# Side-chain swaps in a nanobody directed at YgiN

A phenylalanine on a β-strand, beside a helix bearing charged and aliphatic side chains, marked the binding site on the Bacteroidota quinol monooxygenase YgiN. The starting binder was a 115-residue nanobody (VHH).

Target sequence: MKSLKIILIATLMLYNINAMAQKKIEGTLAAITEITPKEGYEKDILNAVKTIQAEASKEPGCLLFSLSTKKDAHNTVVLFEIFKDEAALVSHKEQQHTKDFGKQLQGKCQDNKVTFLNTVSTLHK

Starting nanobody: QVQLQESGGGLVQAGGSLRLSCAVSGINISDASNYWYRQAPGKQRELVAIITKSGETAYADSAKGRFTISRDNTKNTVYLQMDNLKPEDTAVYYCNAENGGDFYWGQGTQVTVSS

Modelled complex:
């Protein structure tokens, strides 16, 4: 009886440790957005993106919002966003902060490209 | 100068179909993301469908399974195929293009669905 209790406790501990080591996101819709500012608008674009990142993170359907710049093209901003589902992505496009973001970009971008992705898996700690 | 012109709207009975067209000039639609919006009387404009620069699509729940956004790059034209139309689909439909961070709008086409 002691060895059976010890095995059960160890199994529960291993299960809880694995559950705490990673979070996994599957079967969602993601977007990659690449924005290249026009010369002189680099700070404006970066500030606009930081603002929408903060606001979009409050949306229940926005599961992840990563902000980066390209390593060797430092002015190009890269957003990686994960939405709960297609409805959440469409809802995000209709938010006032997303509309405001669009207005802030107007006339300031050399390029703006969006790609939609089906999430196979995303692991994070 | 970028111009977008919608066509193909009209009066249709419930359960019917329409295909909307958005003829684009001044930009190449293969370089843009394209959108269809609609606005019913007394309501805010709502997003219906998206096609990205790369050709990926997304739909509002009200349109999913009934509407299909597509484009023909050789005609520089964006389409919205609308099937199984309902009276609640009655609205002015607008096409929109986003190119290099700039947004361009058409003037809209009326769709009226009668019971």
């Amino acid at each position: 009886m002691k060895s059976l209790k010890i095995i059960l406790i160890a199994t529960l501990m291993l299960y809880n440790i694995n559950a705490m080591a990673q979070k996994k996101i599957e079967g969602t819709l993601a977007a990659i957005t690449e924005i290249t500012p026009k010369e002189g608008y680099e700070k404006d674009i970066l500030n606009a993106v930081k603002t929408i990142q903060a606001e979009a993170s409050k949306e229940p359907g926005c599961l992840l919002f990563s902000l980066s710049t390209k390593k060797d093209a430092h002015n190009t901003v890269v957003l990686f966003e994960i939405f709960k589902d297609e409805a959440a992505l469409v809802s995000h496009k209709e938010q006032q902060h997303t509309k405001d973001f669009g207005k802030q970009l107007q006339g300031k971008c050399q390029d703006n490209k969006v790609t939609f992705l089906n999430t196979v898996s995303t692991l994070h700690k | 100068q970028v111009q977008l012109q919608e066509s193909g709207g009209g009066l249709v009975q419930a359960g019917g179909s329409l295909r909307l067209s958005c003829a684009v000039s001044g930009i190449n639609i293969s370089d843009a993301s394209n959108y269809w919006y609609r606005q019913a009387p007394g309501k805010q404009r709502e997003l219906v469908a998206i096609i990205t620069k790369s050709g990926e699509t997304a739909y509002a729940d009200s349109a999913k399974g009934r509407f299909t956004i597509s484009r023909d790059n050789t005609k520089n034209t964006v389409y919205l195929q609308m099937d199984n139309l309902k009276p609640e689909d009655t609205a002015v439909y607008y096409c929109n293009a986003e190119n290099g961070g700039d947004f361009y709008w058409g003037q809209g086409t009326q769709v009226t669905v009668s019971s």

All structures and effects on binding described here were computed, and none was measured. Numbering ran sequentially along each chain rather than by an antibody scheme, and residues belong to the nanobody unless marked as the target's. Each candidate was made from, and compared with, the reference, meaning the best design up to that point.

In the starting model, CDR2 lay against target Phe116 and its strand, while CDR3 reached target Gly102, Gly107 and Asn112. The framework met the neighboring helix, with Leu47 against target Val90, Lys93 and Glu94, and Lys64 in a salt bridge with target Glu86.

## T57S+D102L

Thr57 in CDR2 grazed target Glu86 and Phe116, and Asp102 in CDR3 hydrogen-bonded to the backbone of target Gly107. The T57S+D102L mutation was predicted to compromise affinity severely. No reliable binding pose emerged. Leucine's side chain cannot hydrogen-bond, which may have mattered, but the two swaps were not separated.

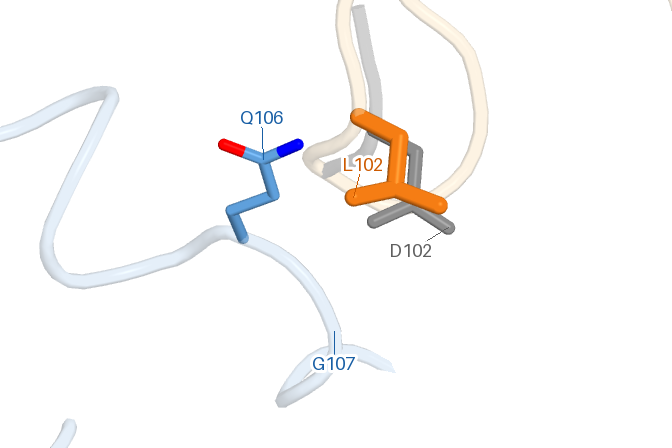
D102L laid onto the earlier pose near target Gln106 and Gly107, with the old side chain gray, the new one orange and target residues blue. Only one of the repeated predictions is pictured each time, with dashes for its possible hydrogen bonds; a bond that most other predictions lack is treated as absent in the text.

## I50S+E98Q

Ile50 in CDR2 rested on target Phe116, while Glu98 in CDR3 packed against and hydrogen-bonded to target Asn112. Seemingly, this candidate's modelled affinity was far lower than that of the reference. Its placement on the target was uncertain. Serine offers little nonpolar surface to an aromatic ring, although removing the charge at position 98 could also have contributed.

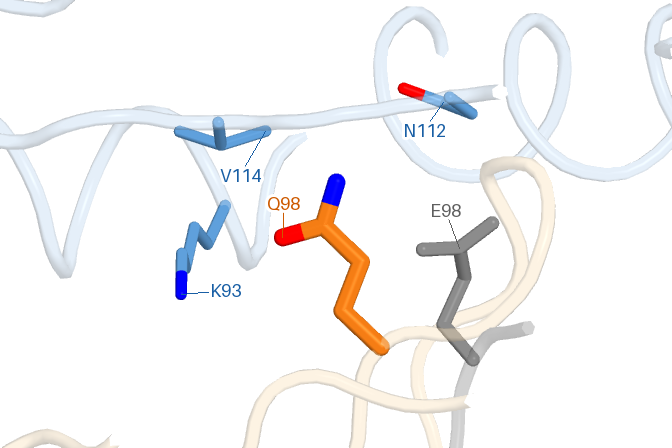
E98Q with target Lys93, Asn112 and Val114.

## T52N+E98R

Thr52 in CDR2 sat against target Val114 and Phe116, and Glu98 held its hydrogen bond to target Asn112. Variant T52N+E98R was annotated as strongly affinity-lowering in the prediction, and gave no trustworthy pose. Asparagine lacks threonine's methyl group, and arginine brings both length and the opposite charge, so either might have disturbed the fit.

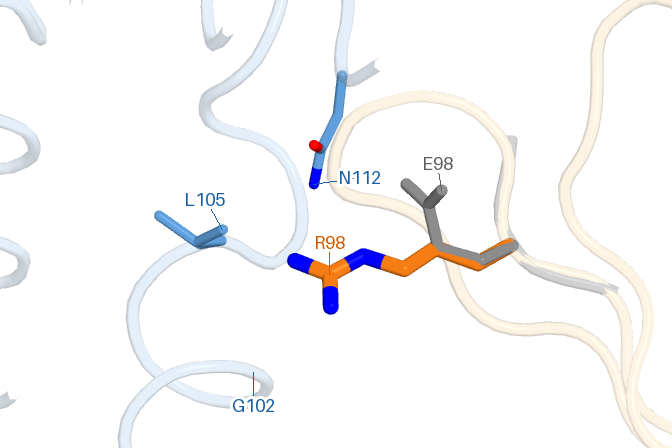
E98R laid onto the earlier pose near target Gly102, Leu105 and Asn112.

## T52A+G101S

This pair altered Thr52, the neighbor of target Val114 and Phe116, and Gly101 in CDR3, which brushed target Gly102, Leu105, Gln106, Cys109 and Asn112. The mutation was expected to compromise affinity heavily, and the model did not settle on a complex. Alanine may have left a gap at the strand, or serine may have crowded the loop.

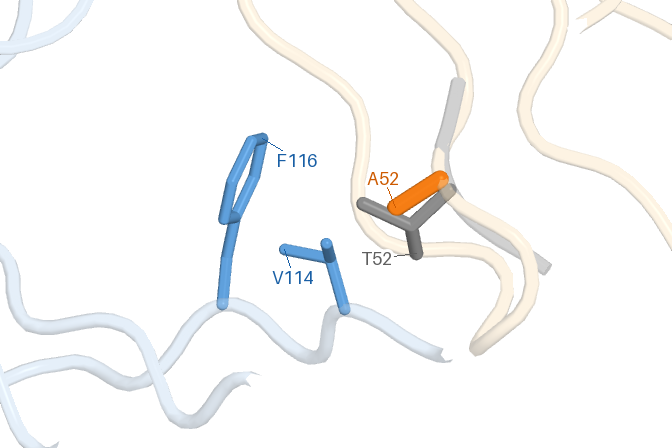
T52A laid onto the earlier pose beside target Val114 and Phe116.

## I50R+D102N

Here the swaps fell on Ile50, against target Phe116, and Asp102, bonded to the backbone of target Gly107. Computed affinity appeared far below that of the reference, with no dependable pose. Asparagine retains aspartate's shape and can still hydrogen-bond, so a long, charged arginine at a nonpolar contact seemed the likelier problem, though neither was tested alone.

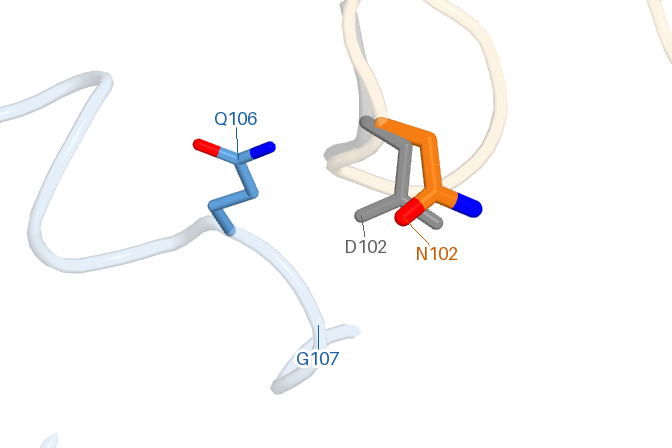
D102N laid onto the earlier pose near target Gln106 and Gly107.

## T57I+G100P

Thr57 lay at the margin of target Glu86 and Phe116, and Gly100 in CDR3 only skimmed target Cys109, Asp111 and Asn112. The candidate was classed as affinity-lowering by the computation.

Ile57 remained marginal, while Pro100 packed on target Leu105, Cys109 and Asn112. Tyr35 gained a hydrogen bond to target Lys93, and Ser54 one to the backbone of target Val114. However, Ile50 left target Phe116, Lys53 left target Lys113, and Glu98 lost its hydrogen bond. Proline's rigid backbone may have shifted the binder at a net cost.

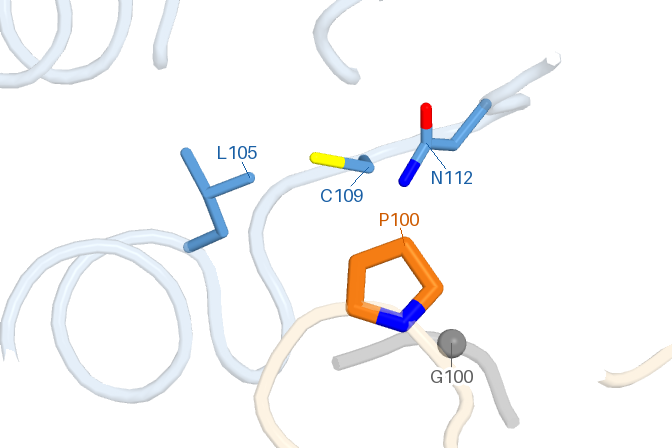
G100P with target Leu105, Cys109 and Asn112, the old binder laid onto the new pose.

## G100L

Gly100, in loose contact with target Cys109, Asp111 and Asn112, was next changed alone. The G100L mutation was predicted to boost affinity, and the candidate became the reference.

Leu100 packed on target Asp111, and Gly101 formed a backbone hydrogen bond to target Gln106. The hydrogen bonds from Glu98 and Asp102 disappeared, as did the packing of Lys53 on target Lys113. Leucine probably filled space that glycine had left empty, without constraining the loop as proline would.

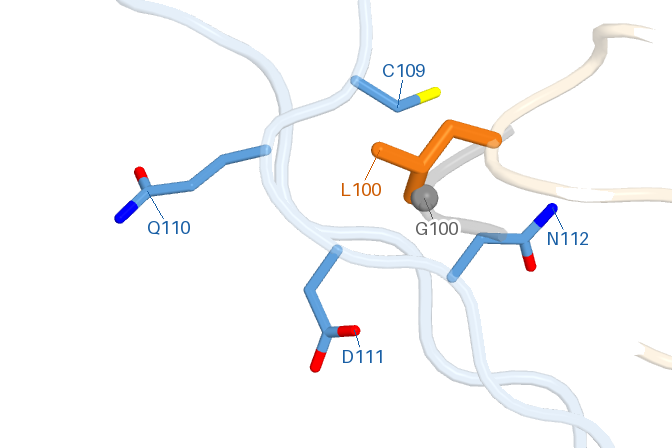
G100L with target Cys109, Gln110, Asp111 and Asn112.

## A58V

Ala58 in CDR2 fitted against target Glu86 and Phe116. The A58V variant's modelled affinity was seemingly lower than that of the reference.

Val58 kept both contacts and added target Leu89, and Ile50 reached target Lys93. In CDR3, Asp102 regained its bond to target Gly107, but Gly101 lost its bond to target Gln106. The branched side chain may have been too bulky between helix and strand, displacing the binder even as it touched more of the target.

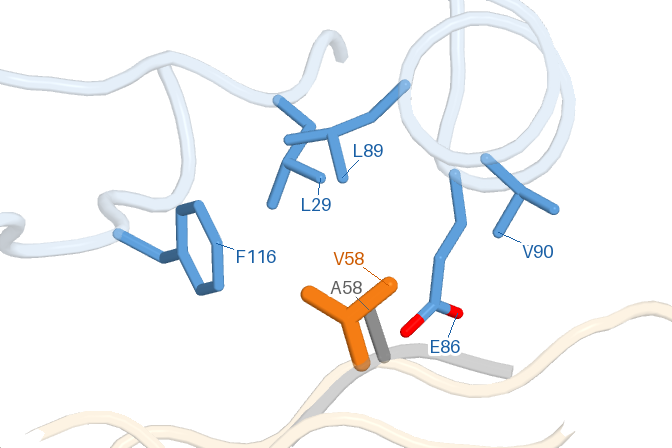
A58V with target Leu29, Glu86, Leu89, Val90 and Phe116.

## S33M+E56D

Ser33 in CDR1 had no consistent contact, and Glu56 in CDR2 lay on target Thr115 and Phe116. Variant S33M+E56D was annotated as affinity-enhancing in the prediction, and both swaps were carried forward.

Met33 reached target Val114, Asp56 packed on target Phe116 and hydrogen-bonded to its backbone, and Tyr35 gained a hydrogen bond to target Lys93. Methionine plausibly supplied nonpolar reach, and the shorter acid a better distance to the strand, but their shares of the gain were unknown.

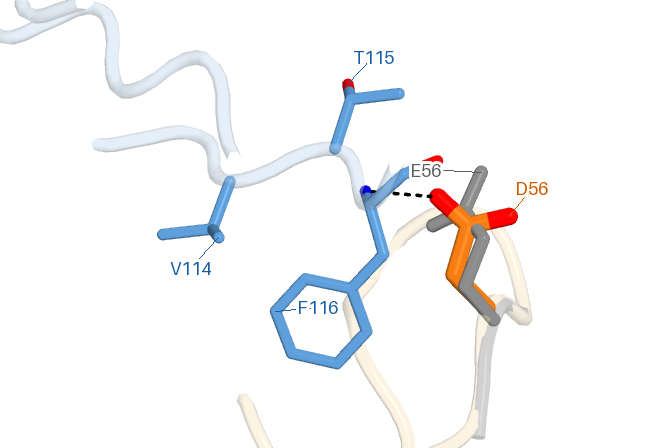
E56D with target Val114, Thr115 and Phe116.

## D56Y+F103Y

Asp56 was hydrogen-bonded to the backbone of target Phe116, and Phe103 in CDR3 rested on target Gly102. The D56Y+F103Y mutation was computed to compromise affinity greatly.

Tyr56 packed on target Thr115 and Phe116 without the hydrogen bond, and Ile50 lost contact with that same phenylalanine. Tyr103 still lay on target Gly102. The contacts thus pointed toward position 56, where a large ring seemed a poor substitute for a compact hydrogen-bond acceptor.

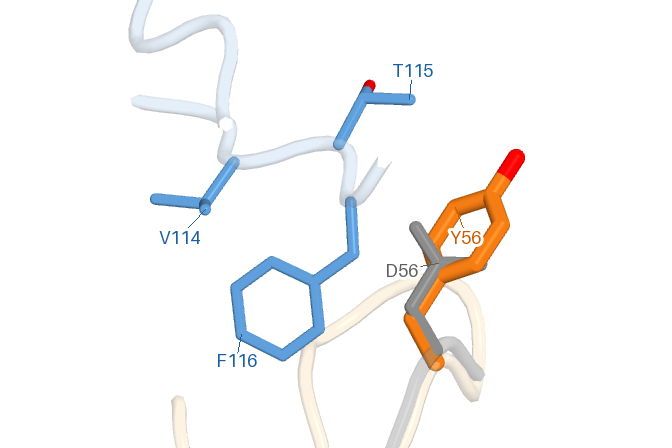
D56Y with target Val114, Thr115 and Phe116.

## S54P

Ser54 in CDR2 made only glancing contact with target Val114 and Thr115. Predicted affinity appeared about the same as that of the reference, and the swap was not kept. Pro54 packed on target Lys113, suggesting that this edge of the loop accepted a rigid residue but gained little from it.

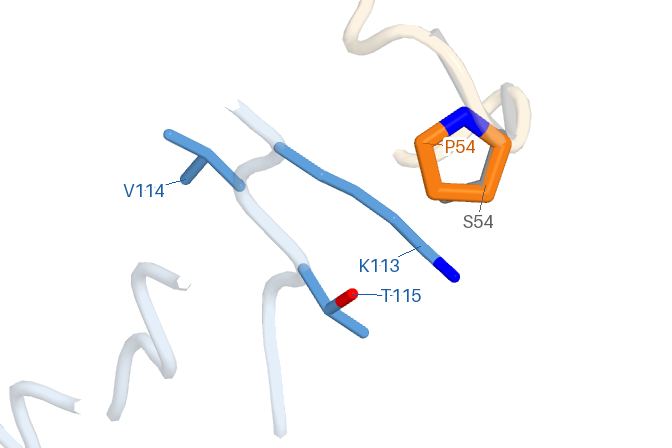
S54P with target Lys113, Val114 and Thr115.

## K53G+F103E

Lys53 in CDR2 formed a salt bridge with target Asp111 and a hydrogen bond to the backbone of target Asn112, while Phe103 lay on target Gly102. The candidate was annotated as affinity-enhancing in the model and became the reference.

Neither Gly53 nor Glu103 kept a stable contact. Ile50 gained packing on target Lys93, and Tyr35 lost its packing and hydrogen bond there. These contacts did not explain the gain, although exposed salt bridges often contribute little because water competes for both charges.

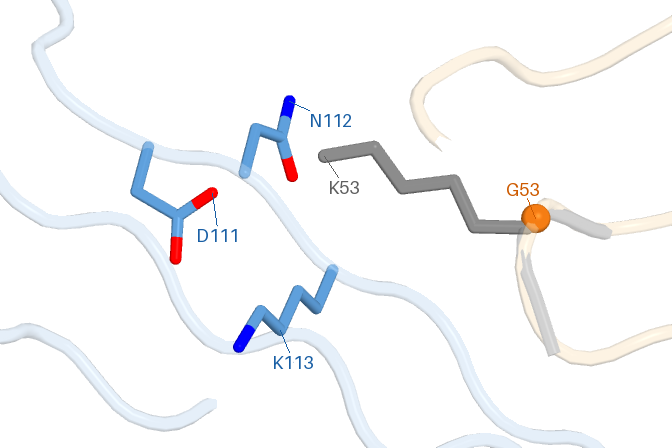
K53G with target Asp111, Asn112 and Lys113.

## D31S

Asp31 in CDR1 was just within reach of target Asn112. The D31S mutation was predicted to spare affinity, and the reference stood. Ser31 was equally peripheral, so the charge here probably mattered little.

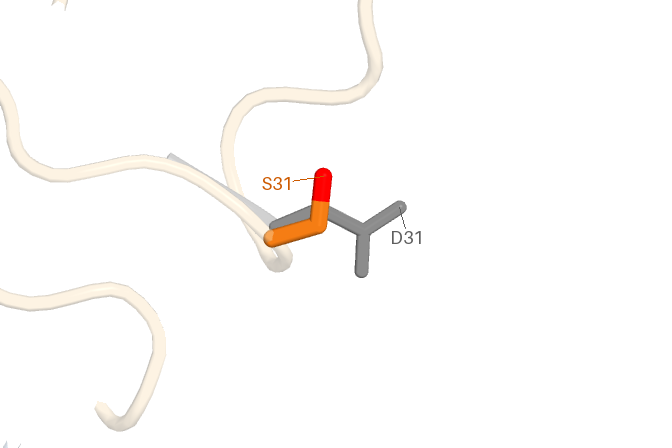
D31S, with no target residue close enough to be drawn.

## T57I

Thr57, still at the fringe of target Glu86 and Phe116, was changed by itself. Computed affinity seemed to match that of the reference, and the swap was dropped. Ile57 remained at the fringe, though Asp56 added contact with target Thr115. This cast suspicion on proline in T57I+G100P, albeit from a different background.

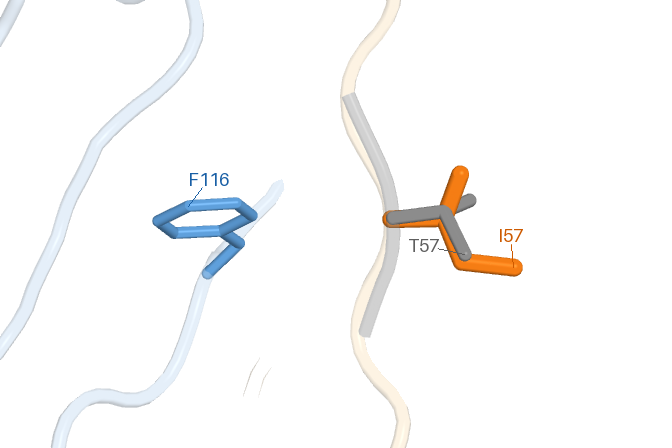
T57I beside target Phe116.

## Y35W+I50F

Tyr35 in CDR1 lightly touched target Lys93, and Ile50 packed on target Lys93 and Phe116. Variant Y35W+I50F was classed as sharply affinity-lowering in the prediction.

Trp35 packed on target Lys93, Phe50 added target Leu89, and Ser54 bonded to the backbone of target Val114, but Ala58 lost target Phe116. Two enlarged side chains meeting the same lysine may have overfilled the center of the interface.

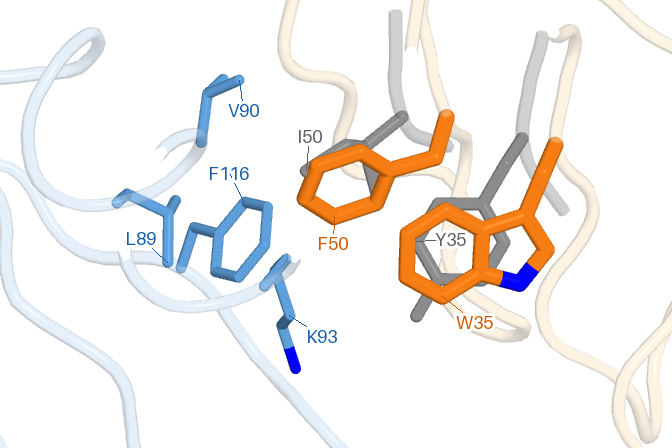
I50F and Y35W with target Leu89, Val90, Lys93 and Phe116.

## E98Q

By this stage Glu98 only grazed target Gly102. The E98Q mutation was expected to leave affinity essentially unchanged, and it was not retained. Gln98 had no persistent contact. The result hinted that serine had been the trouble in I50S+E98Q, but did not prove it, because Glu98 had then been bonded to target Asn112.

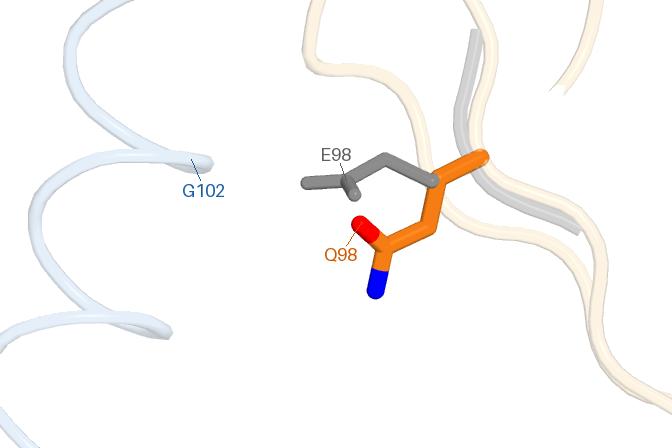
E98Q near target Gly102.

## Y59V

Tyr59 in CDR2 hydrogen-bonded to target Glu86 through its backbone. The variant's modelled affinity was seemingly level with that of the reference, which stayed in place. Val59 preserved the bond, so the aromatic ring appeared dispensable. Lys64 lost its packing on target Glu86 and Gly101 its bond to target Gln106, without evident net cost.

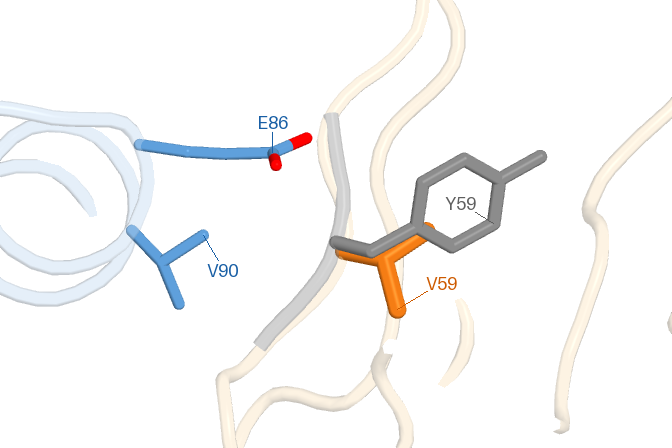
Y59V with target Glu86 and Val90.

## Y59H+L100E

Tyr59 made its backbone bond to target Glu86, and Leu100 now packed on target Cys109, Asp111 and Asn112. The computation marked Y59H+L100E as affinity-lowering.

His59 kept the bond, whereas Glu100 exchanged leucine's contacts for target Gln110, and Gly101 lost its bond to target Gln106. Tyr35 and Leu47 engaged target Lys93 as Ile50 released it. Since position 59 had tolerated valine, the likelier cause was replacing a nonpolar side chain with an acid near target Asp111.

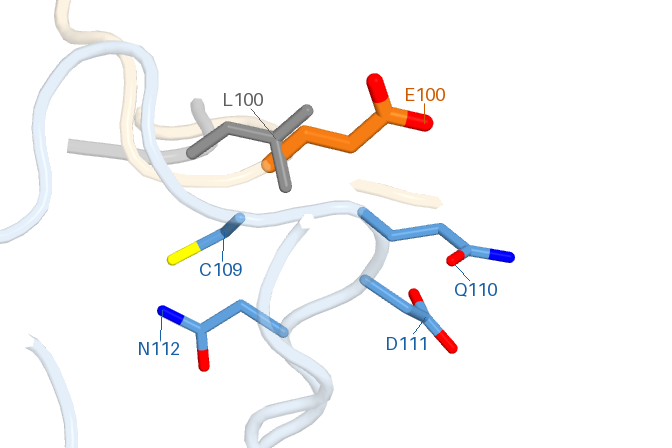
L100E with target Cys109, Gln110, Asp111 and Asn112.

## Y59A+G101L

Both original residues hydrogen-bonded through their backbones, Tyr59 to target Glu86 and Gly101 to target Gln106. The Y59A+G101L mutation was predicted to compromise affinity drastically, and no credible pose was obtained. As with G101S, a side chain at position 101 may have lacked room or disfavored the loop's shape, but neither glycine swap was examined alone.

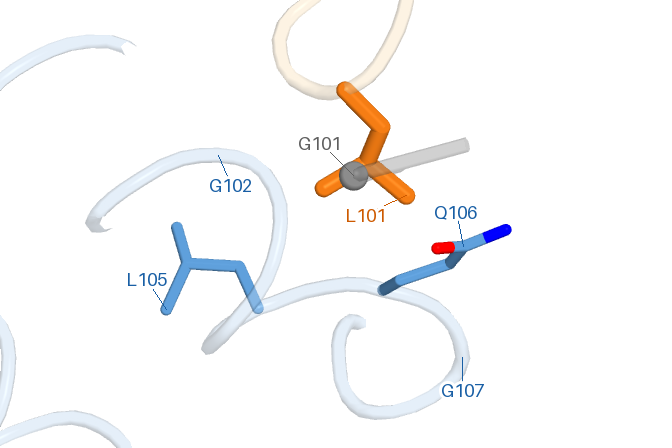
G101L laid onto the earlier pose near target Gly102, Leu105, Gln106 and Gly107.

## The resulting design and the target's preferences

The best design carried S33M+K53G+E56D+G100L+F103E. It had a confidently modelled interface and was predicted to bind far better than the starting nanobody.

Final sequence: QVQLQESGGGLVQAGGSLRLSCAVSGINISDAMNYWYRQAPGKQRELVAIITGSGDTAYADSAKGRFTISRDNTKNTVYLQMDNLKPEDTAVYYCNAENLGDEYWGQGTQVTVSS

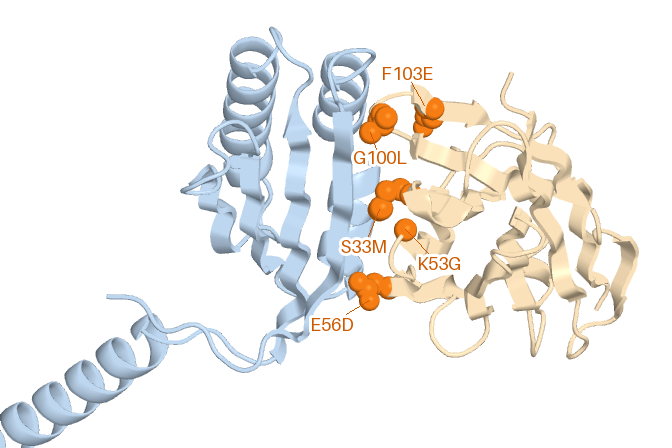
The final complex, with the target pale blue, the binder pale orange and side chains that differ from the start as orange spheres.

The predictions favored a close fit of modest side chains around target Phe116, supplied by Ile50, Thr52 and Ala58. Beside these, they favored a pair: a short acid at 56 bonded to the target backbone, and methionine at 33 reaching target Val114. In CDR3 they favored nonpolar leucine at 100, against target Cys109, Asp111 and Asn112, followed by glycine at 101. The target helix was held by Leu47 and Lys64, which were never varied, and by the backbone of residue 59.

Positions 31, 54, 57, 59 and 98 each tolerated a single swap, and the salt bridge from Lys53 appeared expendable. The predictions disfavored extra bulk at 58 and, on the evidence of paired swaps only, replacing Ile50, Thr52, Gly101 or Asp102, placing tyrosine at 56, or putting proline or an acid at 100. Added contacts often brought no predicted gain when established ones were displaced.